# Editing a nanobody against a Streptomyces SDR family oxidoreductase

The target, an SDR family oxidoreductase from Streptomyces (possibly one domain of it): MTAPPLSGLRAVVTGGASGIGLAVARMLDAHGVAVAVLDRNADAVPGTLTALRADVGDDASVREAVGAAAATLGGIDILVNNAGIGAAGTVEDNPDDQWHDVLDVNVLGVVRTTRAALPPL

The starting nanobody: QVQLVESGGGLVQAGGSLRLSCTASGRTSGITAVAWFRQAPGKERDRVSAIVLNTGSSWYHDSVKGRFTISRDNAKNTVYLQMNSLKPEDTAVYYCAALDSSRRSRGGELNYWGQGTQVTVSS

Predicted structure:
Amino acid sequence: MTAPPLSGLRAVVTGGASGIGLAVARMLDAHGVAVAVLDRNADAVPGTLTALRADVGDDASVREAVGAAAATLGGIDILVNNAGIGAAGTVEDNPDDQWHDVLDVNVLGVVRTTRAALPPL
Amino acid sequence: QVQLVESGGGLVQAGGSLRLSCTASGRTSGITAVAWFRQAPGKERDRVSAIVLNTGSSWYHDSVKGRFTISRDNAKNTVYLQMNSLKPEDTAVYYCAALDSSRRSRGGELNYWGQGTQVTVSS
Repeated sequence: MTAPPLSGLRAVVTGGASGIGLAVARMLDAHGVAVAVLDRNADAVPGTLTALRADVGDDASVREAVGAAAATLGGIDILVNNAGIGAAGTVEDNPDDQWHDVLDVNVLGVVRTTRAALPPL
Repeated sequence: QVQLVESGGGLVQAGGSLRLSCTASGRTSGITAVAWFRQAPGKERDRVSAIVLNTGSSWYHDSVKGRFTISRDNAKNTVYLQMNSLKPEDTAVYYCAALDSSRRSRGGELNYWGQGTQVTVSS
């Protein structure tokens, strides 16, 4: 096969500088997908992948990064919402503002990223 | 208002090199990405390479990977495309285009375009 089934598609992976996100980004890249990684730690992204600094908790940051990813890749076909944070501890020890942070990143972060990506999708 | 001016095109033999420049002027502070396109006669315009200005991260079309290098000099508001190991198939008018993130754009649409510079690669 000279052209894999995914070749030529363009993907954005949030939280792609490490862990599962990076593994996803590398797998997509190996299948011929043009991949942009959005991460707070853009410097940790391997040089073979397109890196954009983004904080999914910040709507302006997400709009700028998703727009630049779309402009760089020529559009977006795939969005992987992988960015997230956890709250260590027990229910009785974690204050409400910590839970608000988790919901903001893990839930609203998906909304922000998806909203920004709708025009190029 | 942003104006983009390409330079560095010309005639070169196959296997040779050229360096294109794209210099931005005007209200450039919102420019976050720059891309190079090329259009050969009778063909559609193709994206060749792009760079994210604040990270330096770059993208290349498979047909130019390993031969072309995009780079930036933010102090001069200039993006470069170093084209090595040129082939006759690289013959085209090359355009630079820029994204202004302070403006709305539609999926992959770039806000500003240069007038183009001709690159001709002879056998």

Numbering runs sequentially along each chain, without an antibody scheme. All structures and binding effects described here were computed, not measured.

## The site

The nanobody sat across a target strand, Thr50 to Arg53, and an alanine-rich helix spanning Glu64 to Leu73. Its CDR2 lay along the strand and touched the helix end, while CDR1 and CDR3 rested on the helix. Framework Arg47 hydrogen-bonded to the backbone of target Ala71.

## Gly108Asp

The binder bearing Gly108Asp was predicted to engage the target less tightly than the starting design, which remained the running best. This CDR3 glycine had grazed target Ala70 and Ala71, and the mutant could not be placed reliably. A carboxylate may have been poorly suited to those nonpolar neighbours.

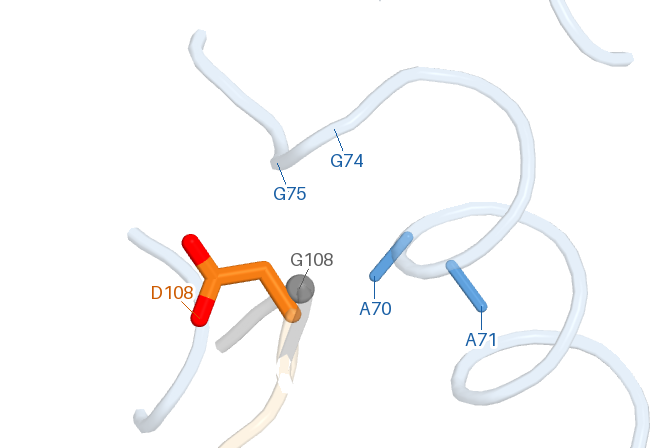
Gly108Asp near target Ala70, Ala71, Gly74 and Gly75, with the old side chain gray, the new one orange and target residues blue. In every panel, a dashed line is a polar contact in that particular model; the text goes by what most predictions agree on, which may be fewer bonds.

## Leu99Phe

Predicted affinity for the Leu99Phe mutant went up, making it the running best. In CDR3, leucine had rested on target Ala68 and Ala71; phenylalanine kept both and reached Gly67. Glycine and alanine leave a helix face flat and open, which probably suited the broad ring.

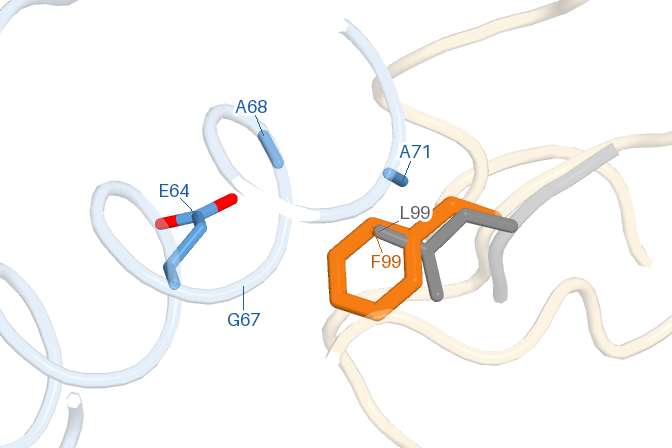
Leu99Phe beside target Glu64, Gly67, Ala68 and Ala71.

## Thr55Ile

Modelled binding with Thr55Ile improved, and the edit was carried forward. The CDR2 threonine had hydrogen-bonded to the backbone of target Ala51, whereas isoleucine lay against Ala51 and Leu52. Nonpolar contact apparently outweighed a bond for which water could compete.

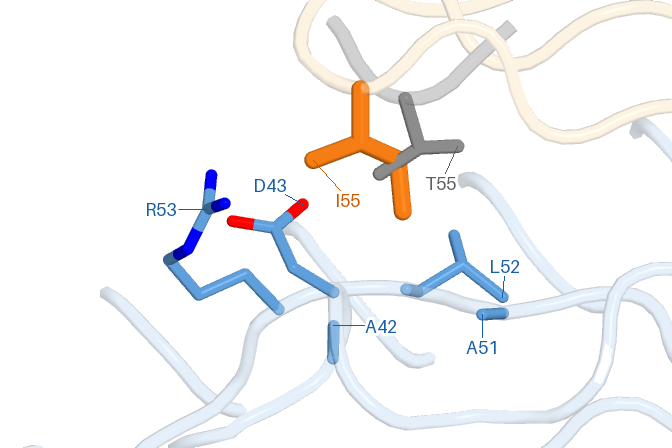
Thr55Ile among target Ala42, Asp43, Ala51, Leu52 and Arg53.

## Ser58Ala

For this binder, Ser58Ala was predicted to be roughly binding-neutral, and the running best stood. This CDR2 position bonded to target Thr50 through its own backbone both before and after, so the hydroxyl seemed dispensable.

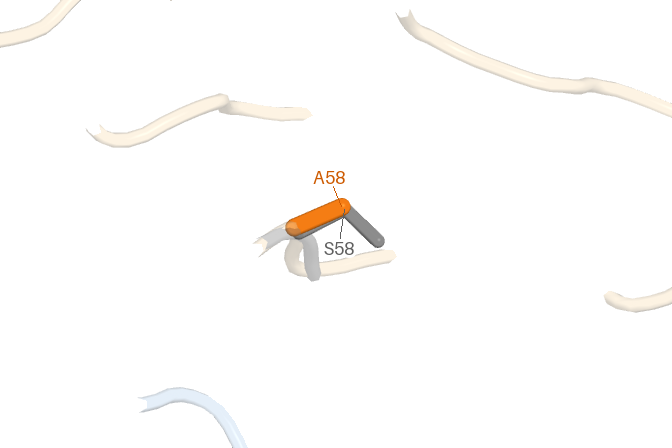
Ser58Ala, with no target residue close enough to be drawn.

## Ser58Ala + Gly107Ile

The binder bearing Ser58Ala + Gly107Ile was computed to engage the target more tightly than the running best, and both edits were kept. Ala58 preserved its backbone bond. In CDR3, Gly107 had only brushed target Pro119 and Pro120, but isoleucine settled against Ala70 and Ala117, although binder Ile55 lost touch with target Leu52. Since Ser58Ala alone had changed little, the new hydrophobic contact was the likely source of the gain.

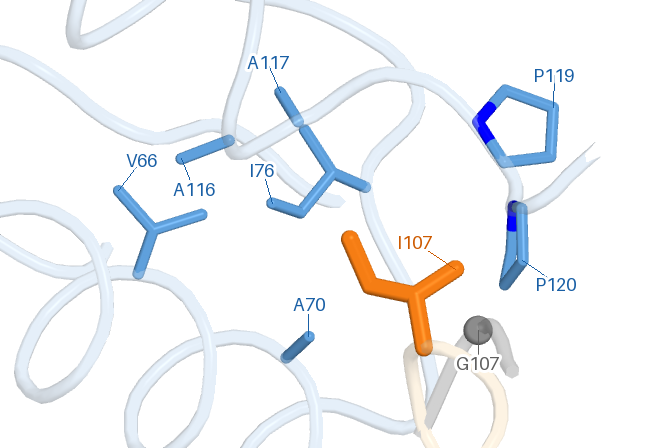
Gly107Ile among target Val66, Ala70, Ile76, Ala116, Ala117, Pro119 and Pro120.

## Ala50Thr + Asn54Leu + Arg106Lys

Predicted affinity for Ala50Thr + Asn54Leu + Arg106Lys fell steeply, and the mutant was discarded. In CDR2, Ala50 had sat against target Thr72 and Asn54 had skimmed Arg53; CDR3 Arg106 had just reached Pro120. No dependable complex emerged. Crowding at Thr72 was plausible, but the edits could not be separated.

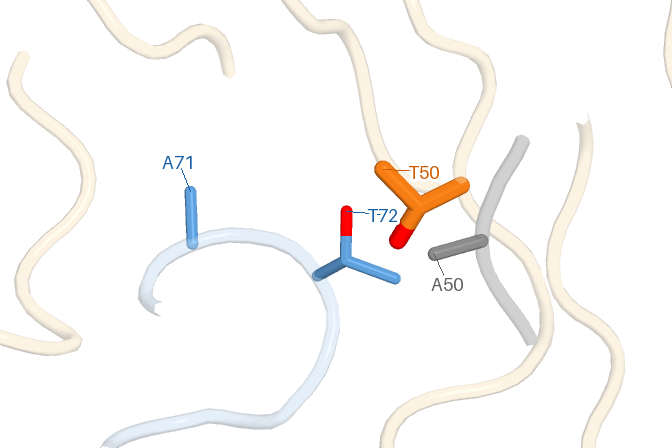
Ala50Thr beside target Ala71 and Thr72.

## Ser57Tyr + Phe99Trp + Ile107Leu

Modelled binding with Ser57Tyr + Phe99Trp + Ile107Leu worsened greatly, so none was kept. The edits replaced CDR2 Ser57, which bonded to the backbone of target Ala51, and reshaped the CDR3 contacts on the helix and Ala117. The mutant's position was uncertain, and either larger ring or the altered branching could have spoiled the fit.

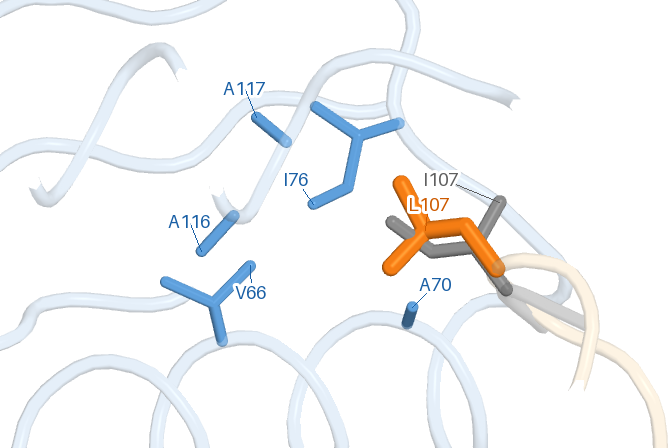
Ile107Leu among target Val66, Ala70, Ile76, Ala116 and Ala117.

## Ile55Thr + Ile107Gly

For this binder, Ile55Thr + Ile107Gly was predicted to hinder binding, and both isoleucines stayed. Thr55 recovered its bond to target Ala51, while Gly107 lost Ala117 and only grazed Ala70, Pro119 and Pro120. Binder Arg47 and Ser57 gained contact with target Gly74 and Thr50, respectively, apparently too little to replace the hydrophobic side chains.

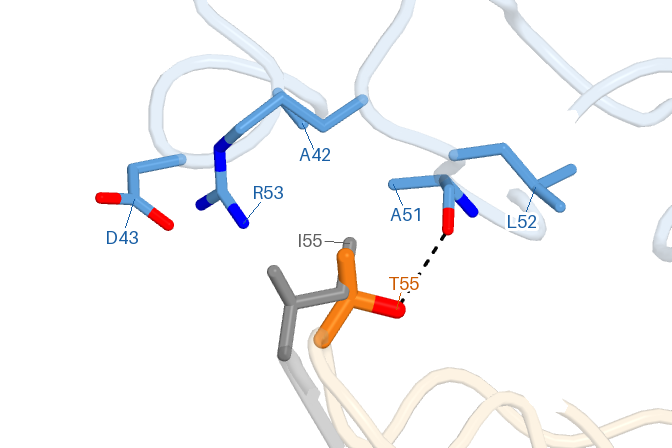
Ile55Thr among target Ala42, Asp43, Ala51, Leu52 and Arg53.

## Ile55Phe + Ser57Gln + Gly108Tyr

The binder bearing Ile55Phe + Ser57Gln + Gly108Tyr was expected to engage the target far less tightly than the running best, and was dropped. Ile55 and Ser57 had touched target Ala51, and Gly108 had lain lightly by Ala70, Ala71, Gly74 and Gly75. No trustworthy arrangement was found. Every edit added bulk, suggesting crowding without locating it.

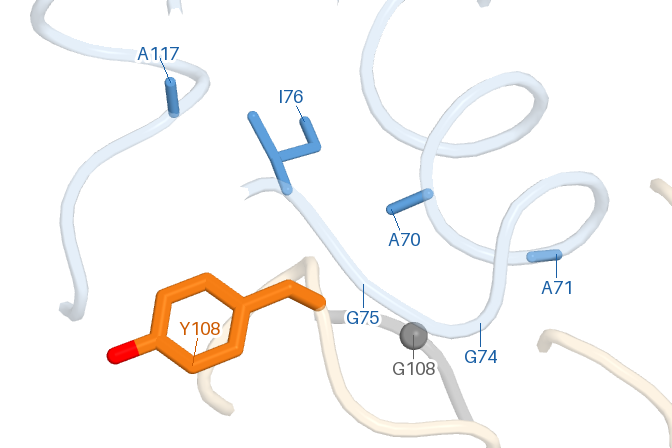
Gly108Tyr among target Ala70, Ala71, Gly74, Gly75, Ile76 and Ala117.

## Arg104Glu

Predicted affinity for Arg104Glu stayed about the same, and the edit was not retained. Neither side chain at this CDR3 position made lasting contact with the target, which probably explained why reversing the charge mattered so little.

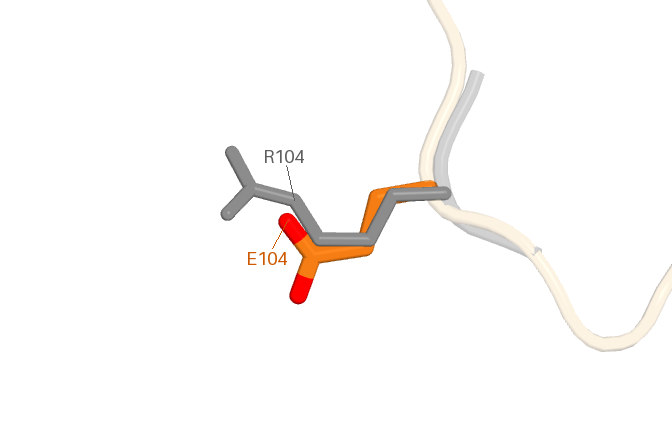
Arg104Glu, with no target residue near enough to be drawn.

## Ser101Asn

Computed binding with Ser101Asn worsened, leaving the running best in place. The CDR3 serine had rested on target Glu64; asparagine did too, and added a hydrogen bond to it. The contacts did not explain the loss, though stripping water from a larger polar group may have cost more than the bond returned.

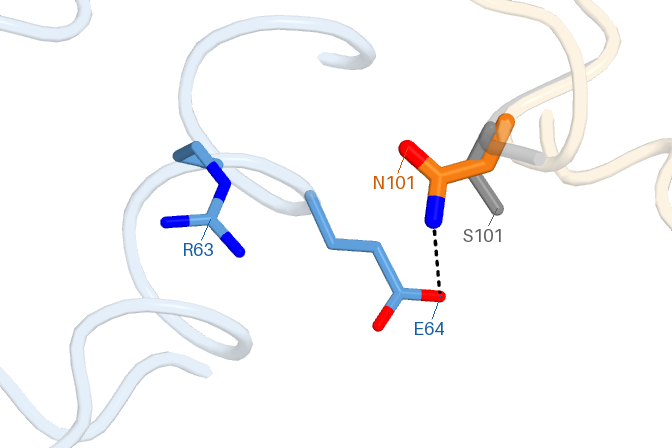
Ser101Asn beside target Arg63 and Glu64.

## Ala33Leu

For this binder, Ala33Leu was predicted to hinder binding severely, and it was set aside. The CDR1 alanine had lightly touched target Ala68 and Thr72. Leucine pressed on Thr72 and binder Arg47 gained target Gly74, but binder Trp59 lost target Leu73. Leucine may have been long enough to disturb the neighbouring fit.

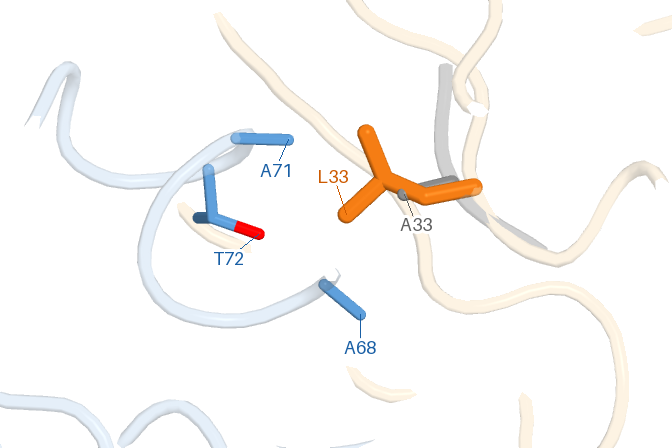
Ala33Leu beside target Ala68, Ala71 and Thr72.

## Ala58Arg + Leu110Arg

The binder bearing Ala58Arg + Leu110Arg was predicted to engage the target much less tightly than the running best, and neither edit was adopted. Ala58 had bonded through its backbone to target Thr50, and CDR3 Leu110 had skimmed Ala71. The complex could not be modelled convincingly. Neither former partner offered arginine an opposite charge, but either edit could have been responsible.

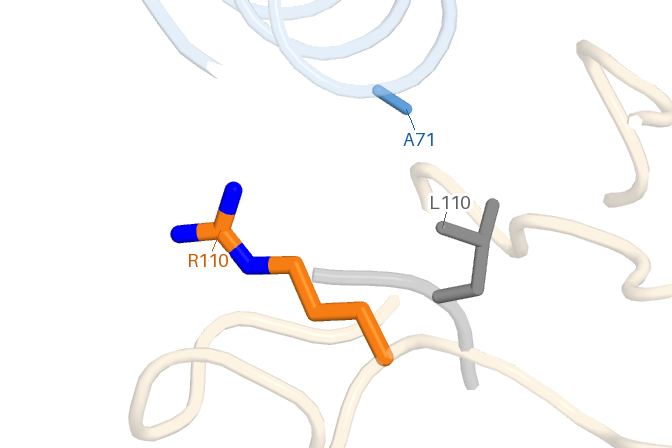
Leu110Arg near target Ala71, with the mutant laid onto the earlier design's pose.

## Ala33Val + Asn54Asp + Ser101Ala

Predicted affinity for Ala33Val + Asn54Asp + Ser101Ala went up, and this mutant became the running best. Val33 rested on both target Ala68 and Thr72, perhaps filling a space too short for leucine. Asp54 turned a glancing contact with target Arg53 into a salt bridge, and Ala101 stayed against Glu64 without a polar group. No edit had been tried alone, so the credit could not be divided.

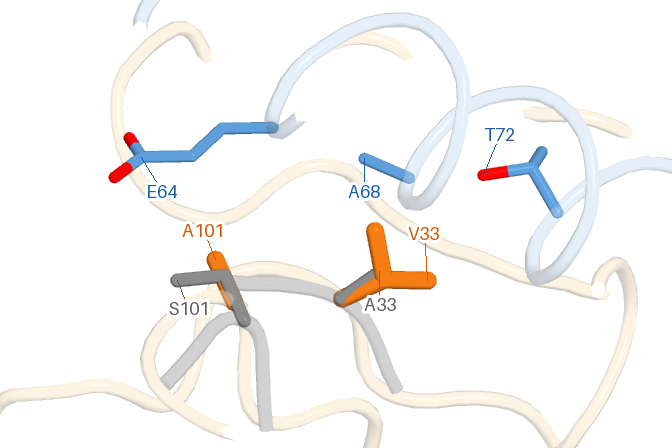
Ala33Val and Ser101Ala beside target Glu64, Ala68 and Thr72.

## Gly30Ser + Arg104Glu + Arg106Pro

Modelled binding with Gly30Ser + Arg104Glu + Arg106Pro held about level, so the running best stood. CDR1 position 30 and CDR3 position 106 had no persistent target contact before or after, and position 104 lost only a faint touch on target Pro120. All seemed peripheral to the interface.

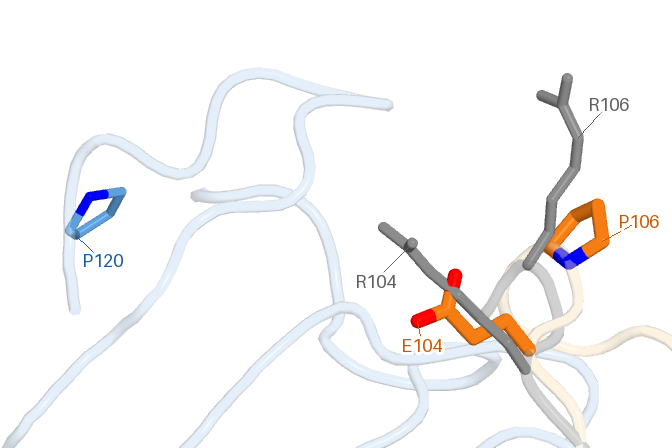
Arg106Pro and Arg104Glu near target Pro120.

## The overall best

The best design carried Ala33Val + Asn54Asp + Thr55Ile + Ser58Ala + Leu99Phe + Ser101Ala + Gly107Ile. It was predicted to bind far better than the start, with a confidently modelled interface.

Its sequence: QVQLVESGGGLVQAGGSLRLSCTASGRTSGITVVAWFRQAPGKERDRVSAIVLDIGSAWYHDSVKGRFTISRDNAKNTVYLQMNSLKPEDTAVYYCAAFDASRRSRIGELNYWGQGTQVTVSS

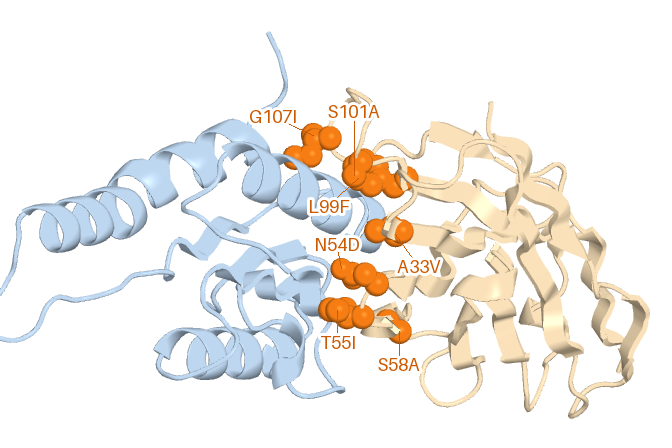
The whole final complex, with the target pale blue, the binder pale orange and side chains that differ from the start as orange spheres.

## What this target wants

The predictions favored hydrophobic side chains sized to a shallow surface: binder Phe99 over target Gly67, Ala68 and Ala71; Ile107 against Ala70, Ile76 and Ala117; and Ile55 on Ala51. Compact Val33 and Ala101, with Asp54 opposite target Arg53, were favored as a group.

The best model also retained binder Ala50 on target Thr72, Val52 on Leu52, and Trp59 on Ala34, Thr72 and Leu73. Binder Arg47 and Ser57 bonded to the target backbone, and the backbone of position 58 to target Thr50. Positions 30, 104 and 106 appeared tolerant of change.

The predictions disfavored leucine at binder position 33, asparagine at 101 and aspartate at 108. Added bulk at 50, 57 and 108, and arginine at 58 or 110, were suspect only from combined edits. Overall, the models favored close nonpolar fit, and an extra hydrogen bond alone did not ensure a gain.